A proline set within a helix marked the middle of this site on the target, a MarR transcriptional regulator from Acidocella. Nonpolar side chains surrounded it, with charged ones farther out. The binder was an 83-residue minibinder.

Target sequence: MATPKTKRDEASPKLTLNAFLPYRLVVLADEISRTVAHIYSDRFNLTRPEWRVMASLQELGPVSATEICAHSTQDKMTVSRAVASLEASGLLHRNDDPQDRRNKRLELTQAGRVLYQKLVPLVLAREEYLIETLSPEERTFLDKLLTTLLQRARELEKRG

Starting binder: MDDEAFYFSFGLLYRAFQNGDEAKADAARRRLRRILRRPDDPAARRFLRDLRRLYRRWRRAGGRGRRRLAREMLDAYERYIDS

The predicted pose of the binder on its target:
Amino acid sequence: MATPKTKRDEASPKLTLNAFLPYRLVVLADEISRTVAHIYSDRFNLTRPEWRVMASLQELGPVSATEICAHSTQDKMTVSRAVASLEASGLLHRNDDPQDRRNKRLELTQAGRVLYQKLVPLVLAREEYLIETLSPEERTFLDKLLTTLLQRARELEKRG
Amino acid sequence: MDDEAFYFSFGLLYRAFQNGDEAKADAARRRLRRILRRPDDPAARRFLRDLRRLYRRWRRAGGRGRRRLAREMLDAYERYIDS
Repeated sequence: MATPKTKRDEASPKLTLNAFLPYRLVVLADEISRTVAHIYSDRFNLTRPEWRVMASLQELGPVSATEICAHSTQDKMTVSRAVASLEASGLLHRNDDPQDRRNKRLELTQAGRVLYQKLVPLVLAREEYLIETLSPEERTFLDKLLTTLLQRARELEKRG
Repeated sequence: MDDEAFYFSFGLLYRAFQNGDEAKADAARRRLRRILRRPDDPAARRFLRDLRRLYRRWRRAGGRGRRRLAREMLDAYERYIDS
């Protein structure tokens, strides 16, 4: 016999944001992002969208702005402004695609790659601080939960 | 100096410290020494000395000590990039 003790199982139709999973995830993501943001903003004067664009380009190589939006989970306007700023700073450049003039490919410059690689150890240290209180089993379970929920969310979006 | 290779190699060393991976730590350390073989500025020489001392201590340390030494390595890195 199991006795679930979540507020979601109560006989009230009331929505409490602090018990609503999607809201809790947004709050958690925002709080984590703020702590990581100090790494690239204080020392390197990068915004969060700029950091995410750089990370996407480092992982994917030359890609379109549309692919960056999908990879970094950012909207077109946000990515467009970040790309323009990074280009003006000499951290990325555009390559024309003669077969598709609407779909330019973006790539980090050498300066952009140097800056990204300089940041990586600092970002990894912040991640370790956040997760070091978790046991190895908890870390494994967290990864499984995140993967499962993301897959379910994507499936729901396709249906809807 | 090849800055991109230097920072990438340091990232590999730091991660190996975090994970307790002696083979990867040694490989990354040797790579860093090649990249910074020539003396350039006093900050770079100081950083390499700090890394050598930290690596030797890390090799002899147990698990909790290794985690502390990974944090000390990052502290040395931050001093270097701020110099």

Nothing was measured, and every structure and outcome here came from a predictive model. The binder's first helix lay along the target from Arg113 to Glu127, passing that proline, Pro121. Its fourth helix also met Pro121 and reached a target loop at Arg43. All mutations were in the binder, and residues numbered above 100 belong to the target. Each variant was built on the best design so far and compared with it.

## Variant 1: positions 15 and 78

Leucine in place of Arg15, with glutamine in place of Glu78, ranked far worse. Arg15 had formed a salt bridge with Glu127, and Glu78 another with the target's Arg43. Neutral side chains could keep neither, although the model placed this variant too uncertainly to show which loss mattered.

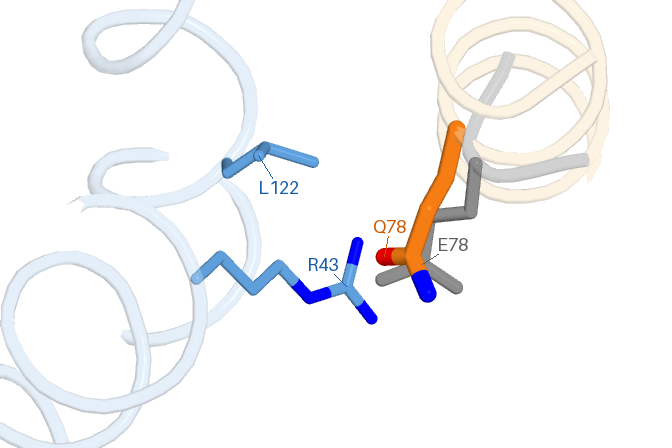
Glutamine in place of Glu78 near the target's Arg43 and Leu122, with the old side chain gray, the new one orange and target residues blue. Here and below, any dashes link polar atoms that lie close in one sampled model; the discussion ignores those that don't recur across predictions.

## Variant 2: positions 11 and 82

Asparagine in place of Gly11 and glutamate in place of Asp82 made binding less likely, by the model. Glycine had only grazed Pro121, whereas asparagine rested on it and hydrogen-bonded to Gln117. Glu82 kept the salt bridge to the target's Arg43. However, the binder's Phe8 lost Gln117, and its Tyr14 lost Leu124 and Ala125, so the added bulk may have displaced neighbors.

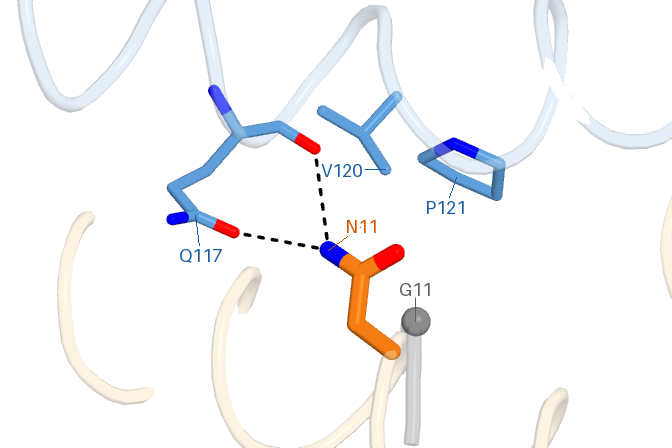
Asparagine in place of Gly11, with the target's Gln117, Val120 and Pro121.

## Variant 3: positions 3 and 7

Methionine in place of Asp3, alongside leucine in place of Tyr7, was predicted to be strongly deleterious. Asp3 had touched Val114, while the tyrosine had spread across Val114, Gln117 and Lys118. Leucine may have been too small to cover that surface, but no reliable binding arrangement emerged, and the mutations could not be separated.

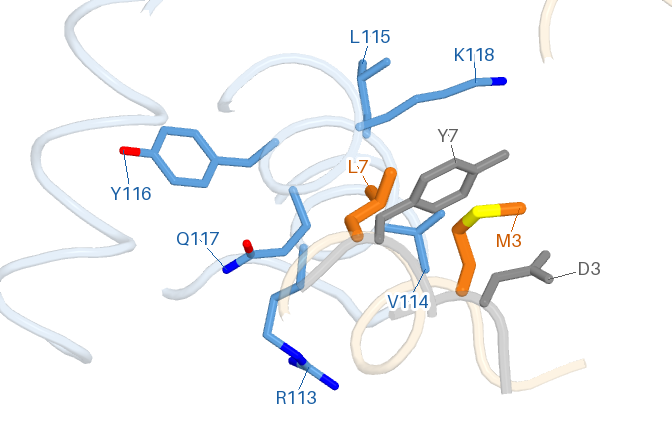
Leucine in place of Tyr7 and methionine in place of Asp3, overlaid on the earlier pose beside target residues Arg113 to Lys118.

## Variant 4: positions 4 and 74

With glutamine in place of Glu4 and phenylalanine in place of Leu74, the binder ranked far worse, and the model could not dock it with confidence. Glu4 had paired with Arg113, and Leu74 had nestled against Pro121 and Ala125. The missing charge, crowding by the ring, or both could have been responsible.

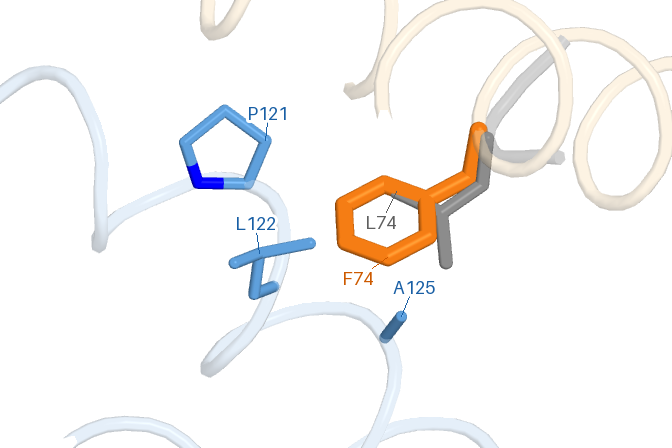
Phenylalanine in place of Leu74, overlaid on the earlier pose beside the target's Pro121, Leu122 and Ala125.

## Variant 5: position 74

Isoleucine in place of Leu74 was predicted to be beneficial and was carried forward. It touched Pro121 and Ala125 just as leucine had, while the binder's Tyr14 slipped off Pro121. The contacts did not explain the gain, though branching nearer the backbone may have suited this nonpolar patch.

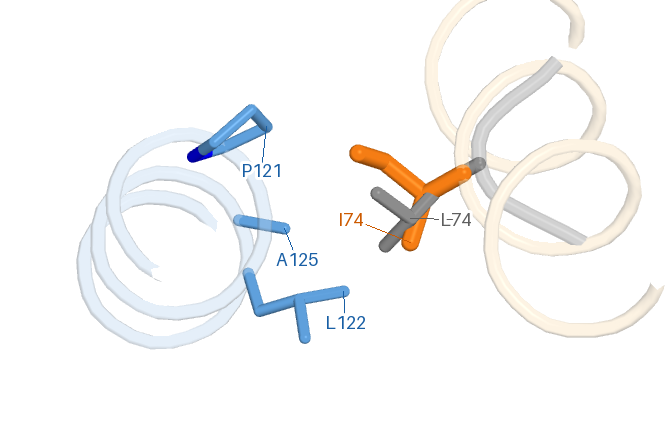
Isoleucine in place of Leu74, with the target's Pro121, Leu122 and Ala125.

## Variant 6: positions 3 and 15

Glutamate in place of Asp3 and glutamine in place of Arg15 ranked better, and both were kept. The new residues retained the contacts with Val114 and Leu124, respectively, and the binder's Ile81 gained contact with the target's Arg43. Arg15 had no longer shown its salt bridge in the preceding design, so its charge may have been dispensable. Neither mutation could be credited alone.

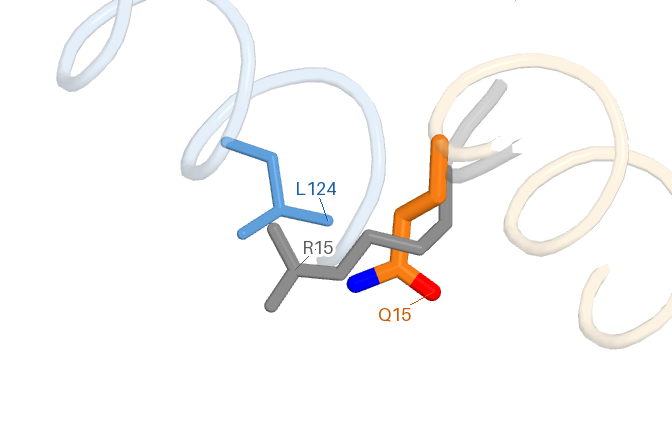
Glutamine in place of Arg15, beside the target's Leu124.

## Variant 7: position 15

Tryptophan in place of Gln15 left the binder less likely to bind, by the model. Glutamine had leaned against Leu124, but tryptophan found no lasting partner. Its large, rigid ring apparently could not settle where a slender, flexible side chain had.

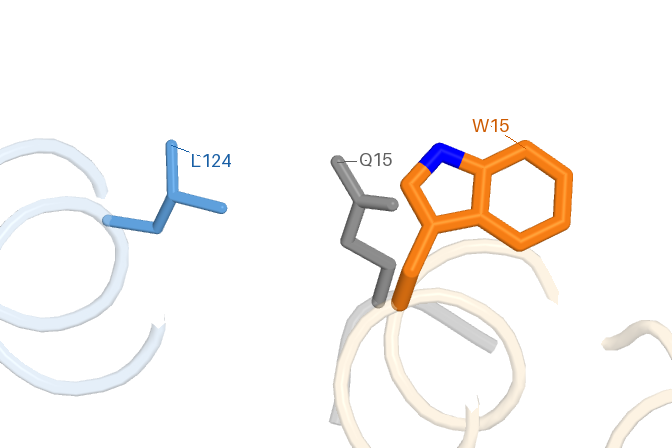
Tryptophan in place of Gln15, near the target's Leu124.

## Variant 8: positions 8 and 10

Threonine in place of Phe8, together with isoleucine in place of Phe10, was predicted to be beneficial, giving a new best design so far. Thr8 still met Gln117, and Ile10 still met Pro121. Neither contact required an aromatic ring, and threonine plausibly suited a polar partner, but the unchanged contacts left the improvement unexplained.

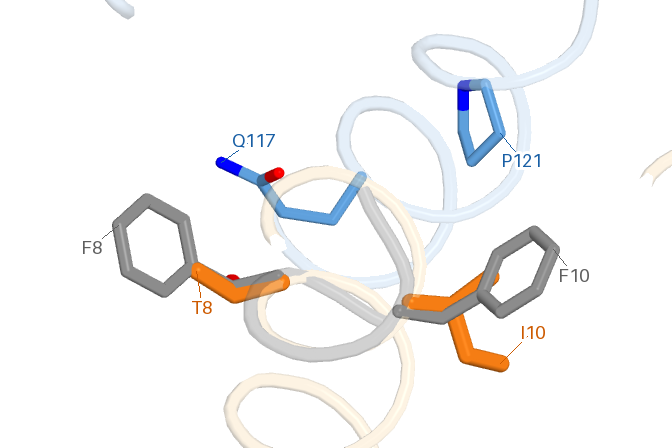
Threonine in place of Phe8 and isoleucine in place of Phe10, with the target's Gln117 and Pro121.

## Variant 9: positions 7 and 71

The variant carrying glutamine in place of both Tyr7 and Arg71 was far less likely to bind, by the model. Tyrosine's broad contact gave way to a light brush with Gln117, Val120 and Pro121. Position 71 traded its salt bridge with Glu132 for a hydrogen bond to the target's Arg43. The binder shifted, pulling its Glu3 and Glu4 off Val114 and Arg113. Its Asp75 formed a new salt bridge with the target's Arg43, which evidently did not compensate.

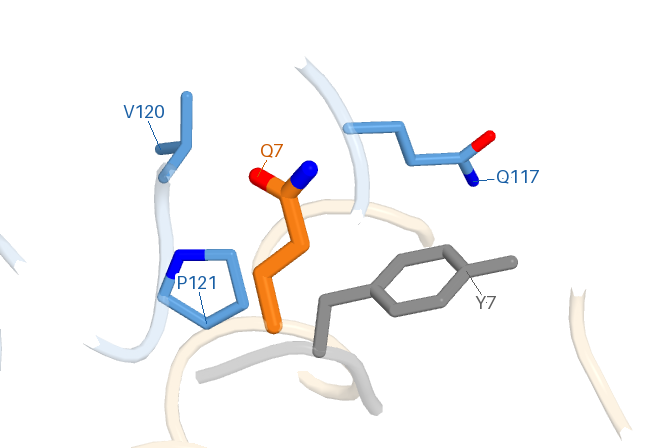
Glutamine in place of Tyr7 near the target's Gln117, Val120 and Pro121, with the old binder overlaid on the new pose.

## Variant 10: positions 3 and 4

Alanine in place of Glu3 and glutamine in place of Glu4 ranked far worse. The glutamates had engaged Val114 and Arg113, but neither replacement stayed in touch with the target, and the binder sat differently. Both variants containing Gln4 had fared badly, suggesting that the salt bridge to Arg113 anchored this end, although each carried a second mutation.

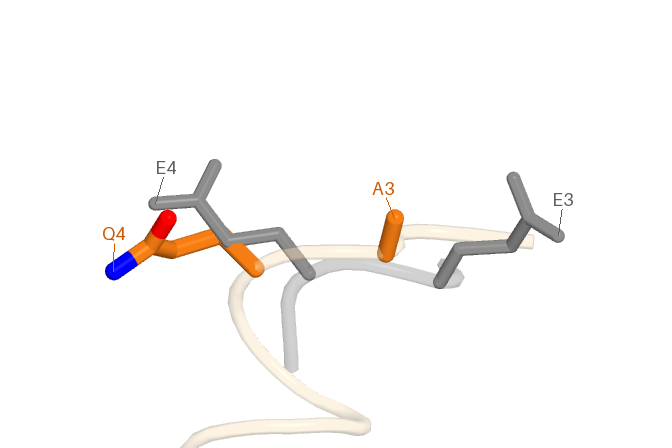
Glutamine in place of Glu4 and alanine in place of Glu3, with the old binder overlaid on the new pose and no target residue near enough to draw.

## Variant 11: positions 3 and 74

Leucine in place of Glu3, combined with asparagine in place of Ile74, was predicted to be deleterious. Leu3 preserved the contact with Val114, whereas Asn74 kept Ala125 but lost Pro121. A polar amide was probably a poor match for those nonpolar side chains.

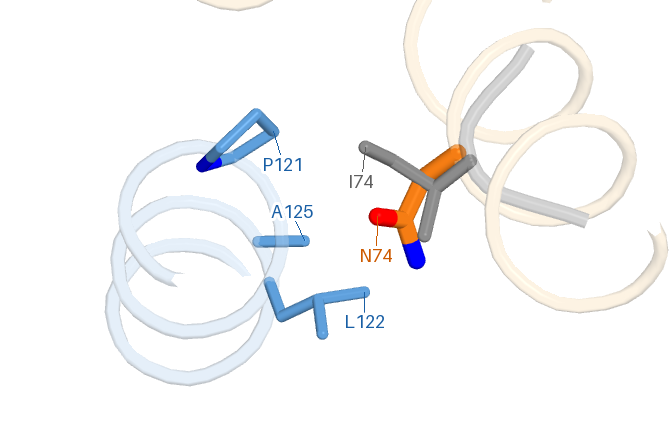
Asparagine in place of Ile74, with the target's Pro121, Leu122 and Ala125.

## Variant 12: position 3

On its own, leucine in place of Glu3 was predicted to be neutral, and the glutamate stayed. Both touched Val114, so the charge seemed unimportant here. This pointed to Asn74 as the cause of the previous decline.

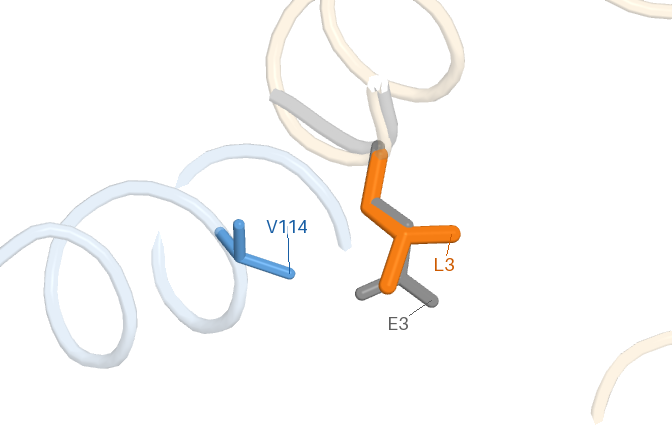
Leucine in place of Glu3, beside the target's Val114.

## Variant 13: positions 81 and 82

Lysine in place of Ile81 and tyrosine in place of Asp82 made binding much less likely, by the model. Both original residues had engaged the target's Arg43, the aspartate through a salt bridge. Lys81 held no stable contact, perhaps repelled by that arginine. Tyr82 lay against the target's Arg43 and Phe44 but offered no opposing charge. Elsewhere, the binder's Thr8 lost Gln117, and its Gln18 lost a hydrogen bond to Glu128.

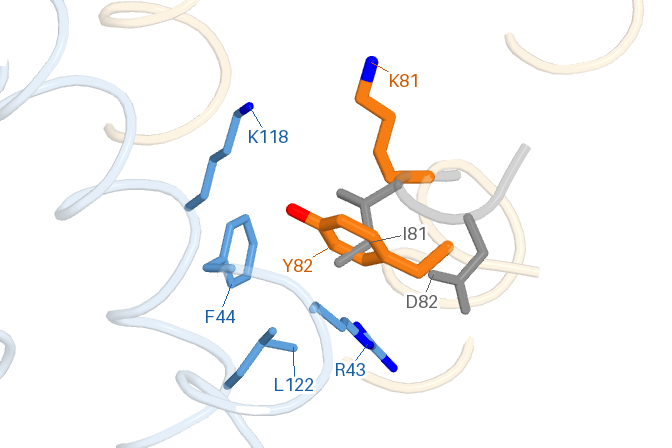
Tyrosine in place of Asp82 and lysine in place of Ile81, with the target's Arg43, Phe44, Lys118 and Leu122.

## Variant 14: position 14

Phenylalanine in place of Tyr14 ranked worse. Although only a hydroxyl was removed, the ring exchanged Leu124 and Ala125 for Pro121. The binder's Ile74 lost Pro121 and its Thr8 lost Gln117, suggesting that the relocated ring disturbed the surrounding fit.

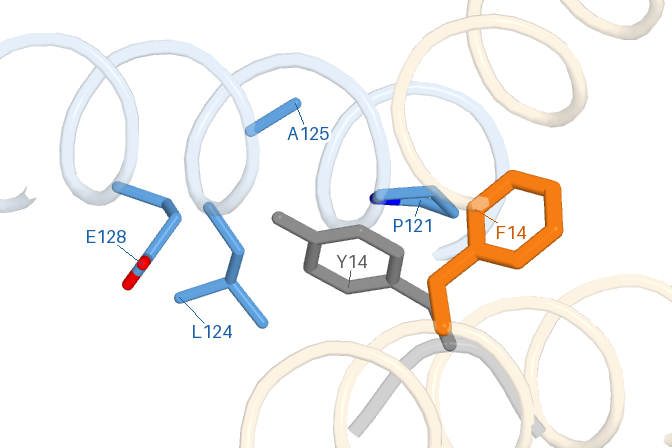
Phenylalanine in place of Tyr14, with the target's Pro121, Leu124, Ala125 and Glu128.

## Variant 15: position 14

Valine in place of Tyr14 ranked about the same and was not adopted. Like phenylalanine, it reached Pro121 while Ile74 lost that contact, but valine also held Leu124. The binder's Gln18 moved its hydrogen bond from Glu128 to the backbone of Leu124. Keeping Leu124 covered may therefore have mattered more than a ring or hydroxyl.

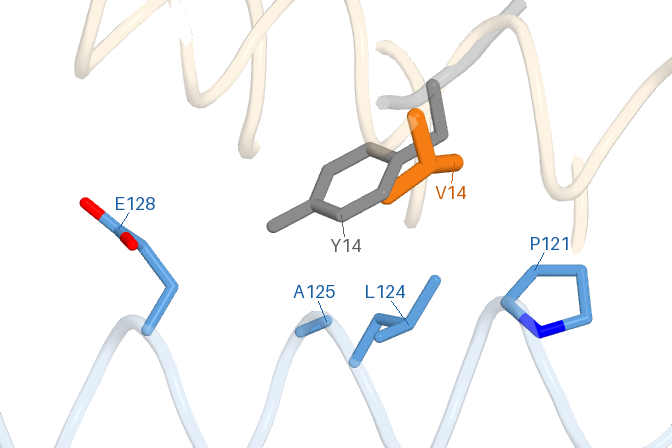
Valine in place of Tyr14, with the target's Pro121, Leu124, Ala125 and Glu128.

## Variant 16: position 11

Isoleucine in place of Gly11 was predicted to be deleterious. It pressed against Val120 and Pro121, yet contacts from the binder's Glu4, Thr8 and Gln15 to Arg113, Gln117 and Leu124 fell away. As with asparagine, a side chain here seemed to prop the helix away from the target.

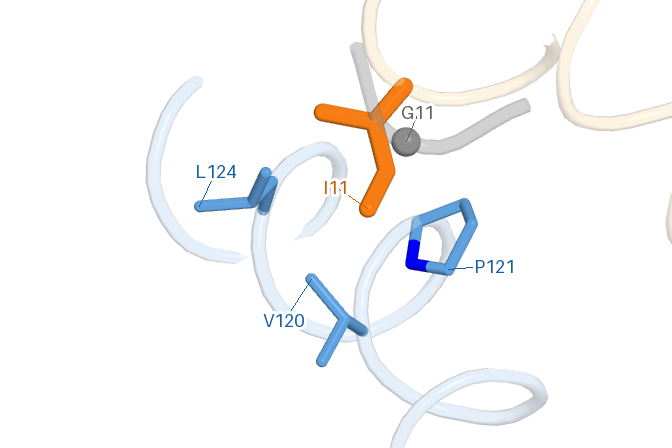
Isoleucine in place of Gly11, with the target's Val120, Pro121 and Leu124.

## What the predictions favored

Variant 8 was the best overall, carrying the new residues Glu3, Thr8, Ile10, Gln15 and Ile74. It ranked far better than the start, with a confidently modelled interface.

Final binder: MDEEAFYTSIGLLYQAFQNGDEAKADAARRRLRRILRRPDDPAARRFLRDLRRLYRRWRRAGGRGRRRLAREMIDAYERYIDS

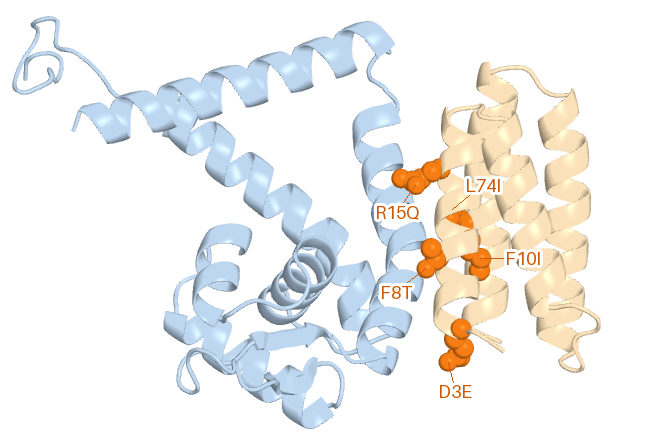
The final complex, with the target pale blue, the binder pale orange and side chains that differ from the start as orange spheres.

The predictions favored compact nonpolar side chains around the target's Pro121, with isoleucine at binder positions 10 and 74 and glycine leaving room at 11. Tyr7 covered Val114, Gln117 and Lys118. The binder's Tyr77, never varied, touched Pro121 and Leu122 and hydrogen-bonded to the backbone of Lys118. Tyrosine or valine at 14 and glutamine at 15 suited Leu124, threonine at 8 suited Gln117, and position 3 accepted glutamate or leucine.

At the edges, the model preferred opposite charges: binder Glu4 facing Arg113, Arg71 facing Glu132, and Glu78 and Asp82 facing the target's Arg43, with nonpolar Ile81 alongside. The evidence for these residues and for Tyr7 came from paired mutations, so their individual weights remained uncertain. The predictions argued against removing those charges, shrinking Tyr7, adding bulk at 11, or placing phenylalanine at 14, tryptophan at 15 or a polar amide at 74.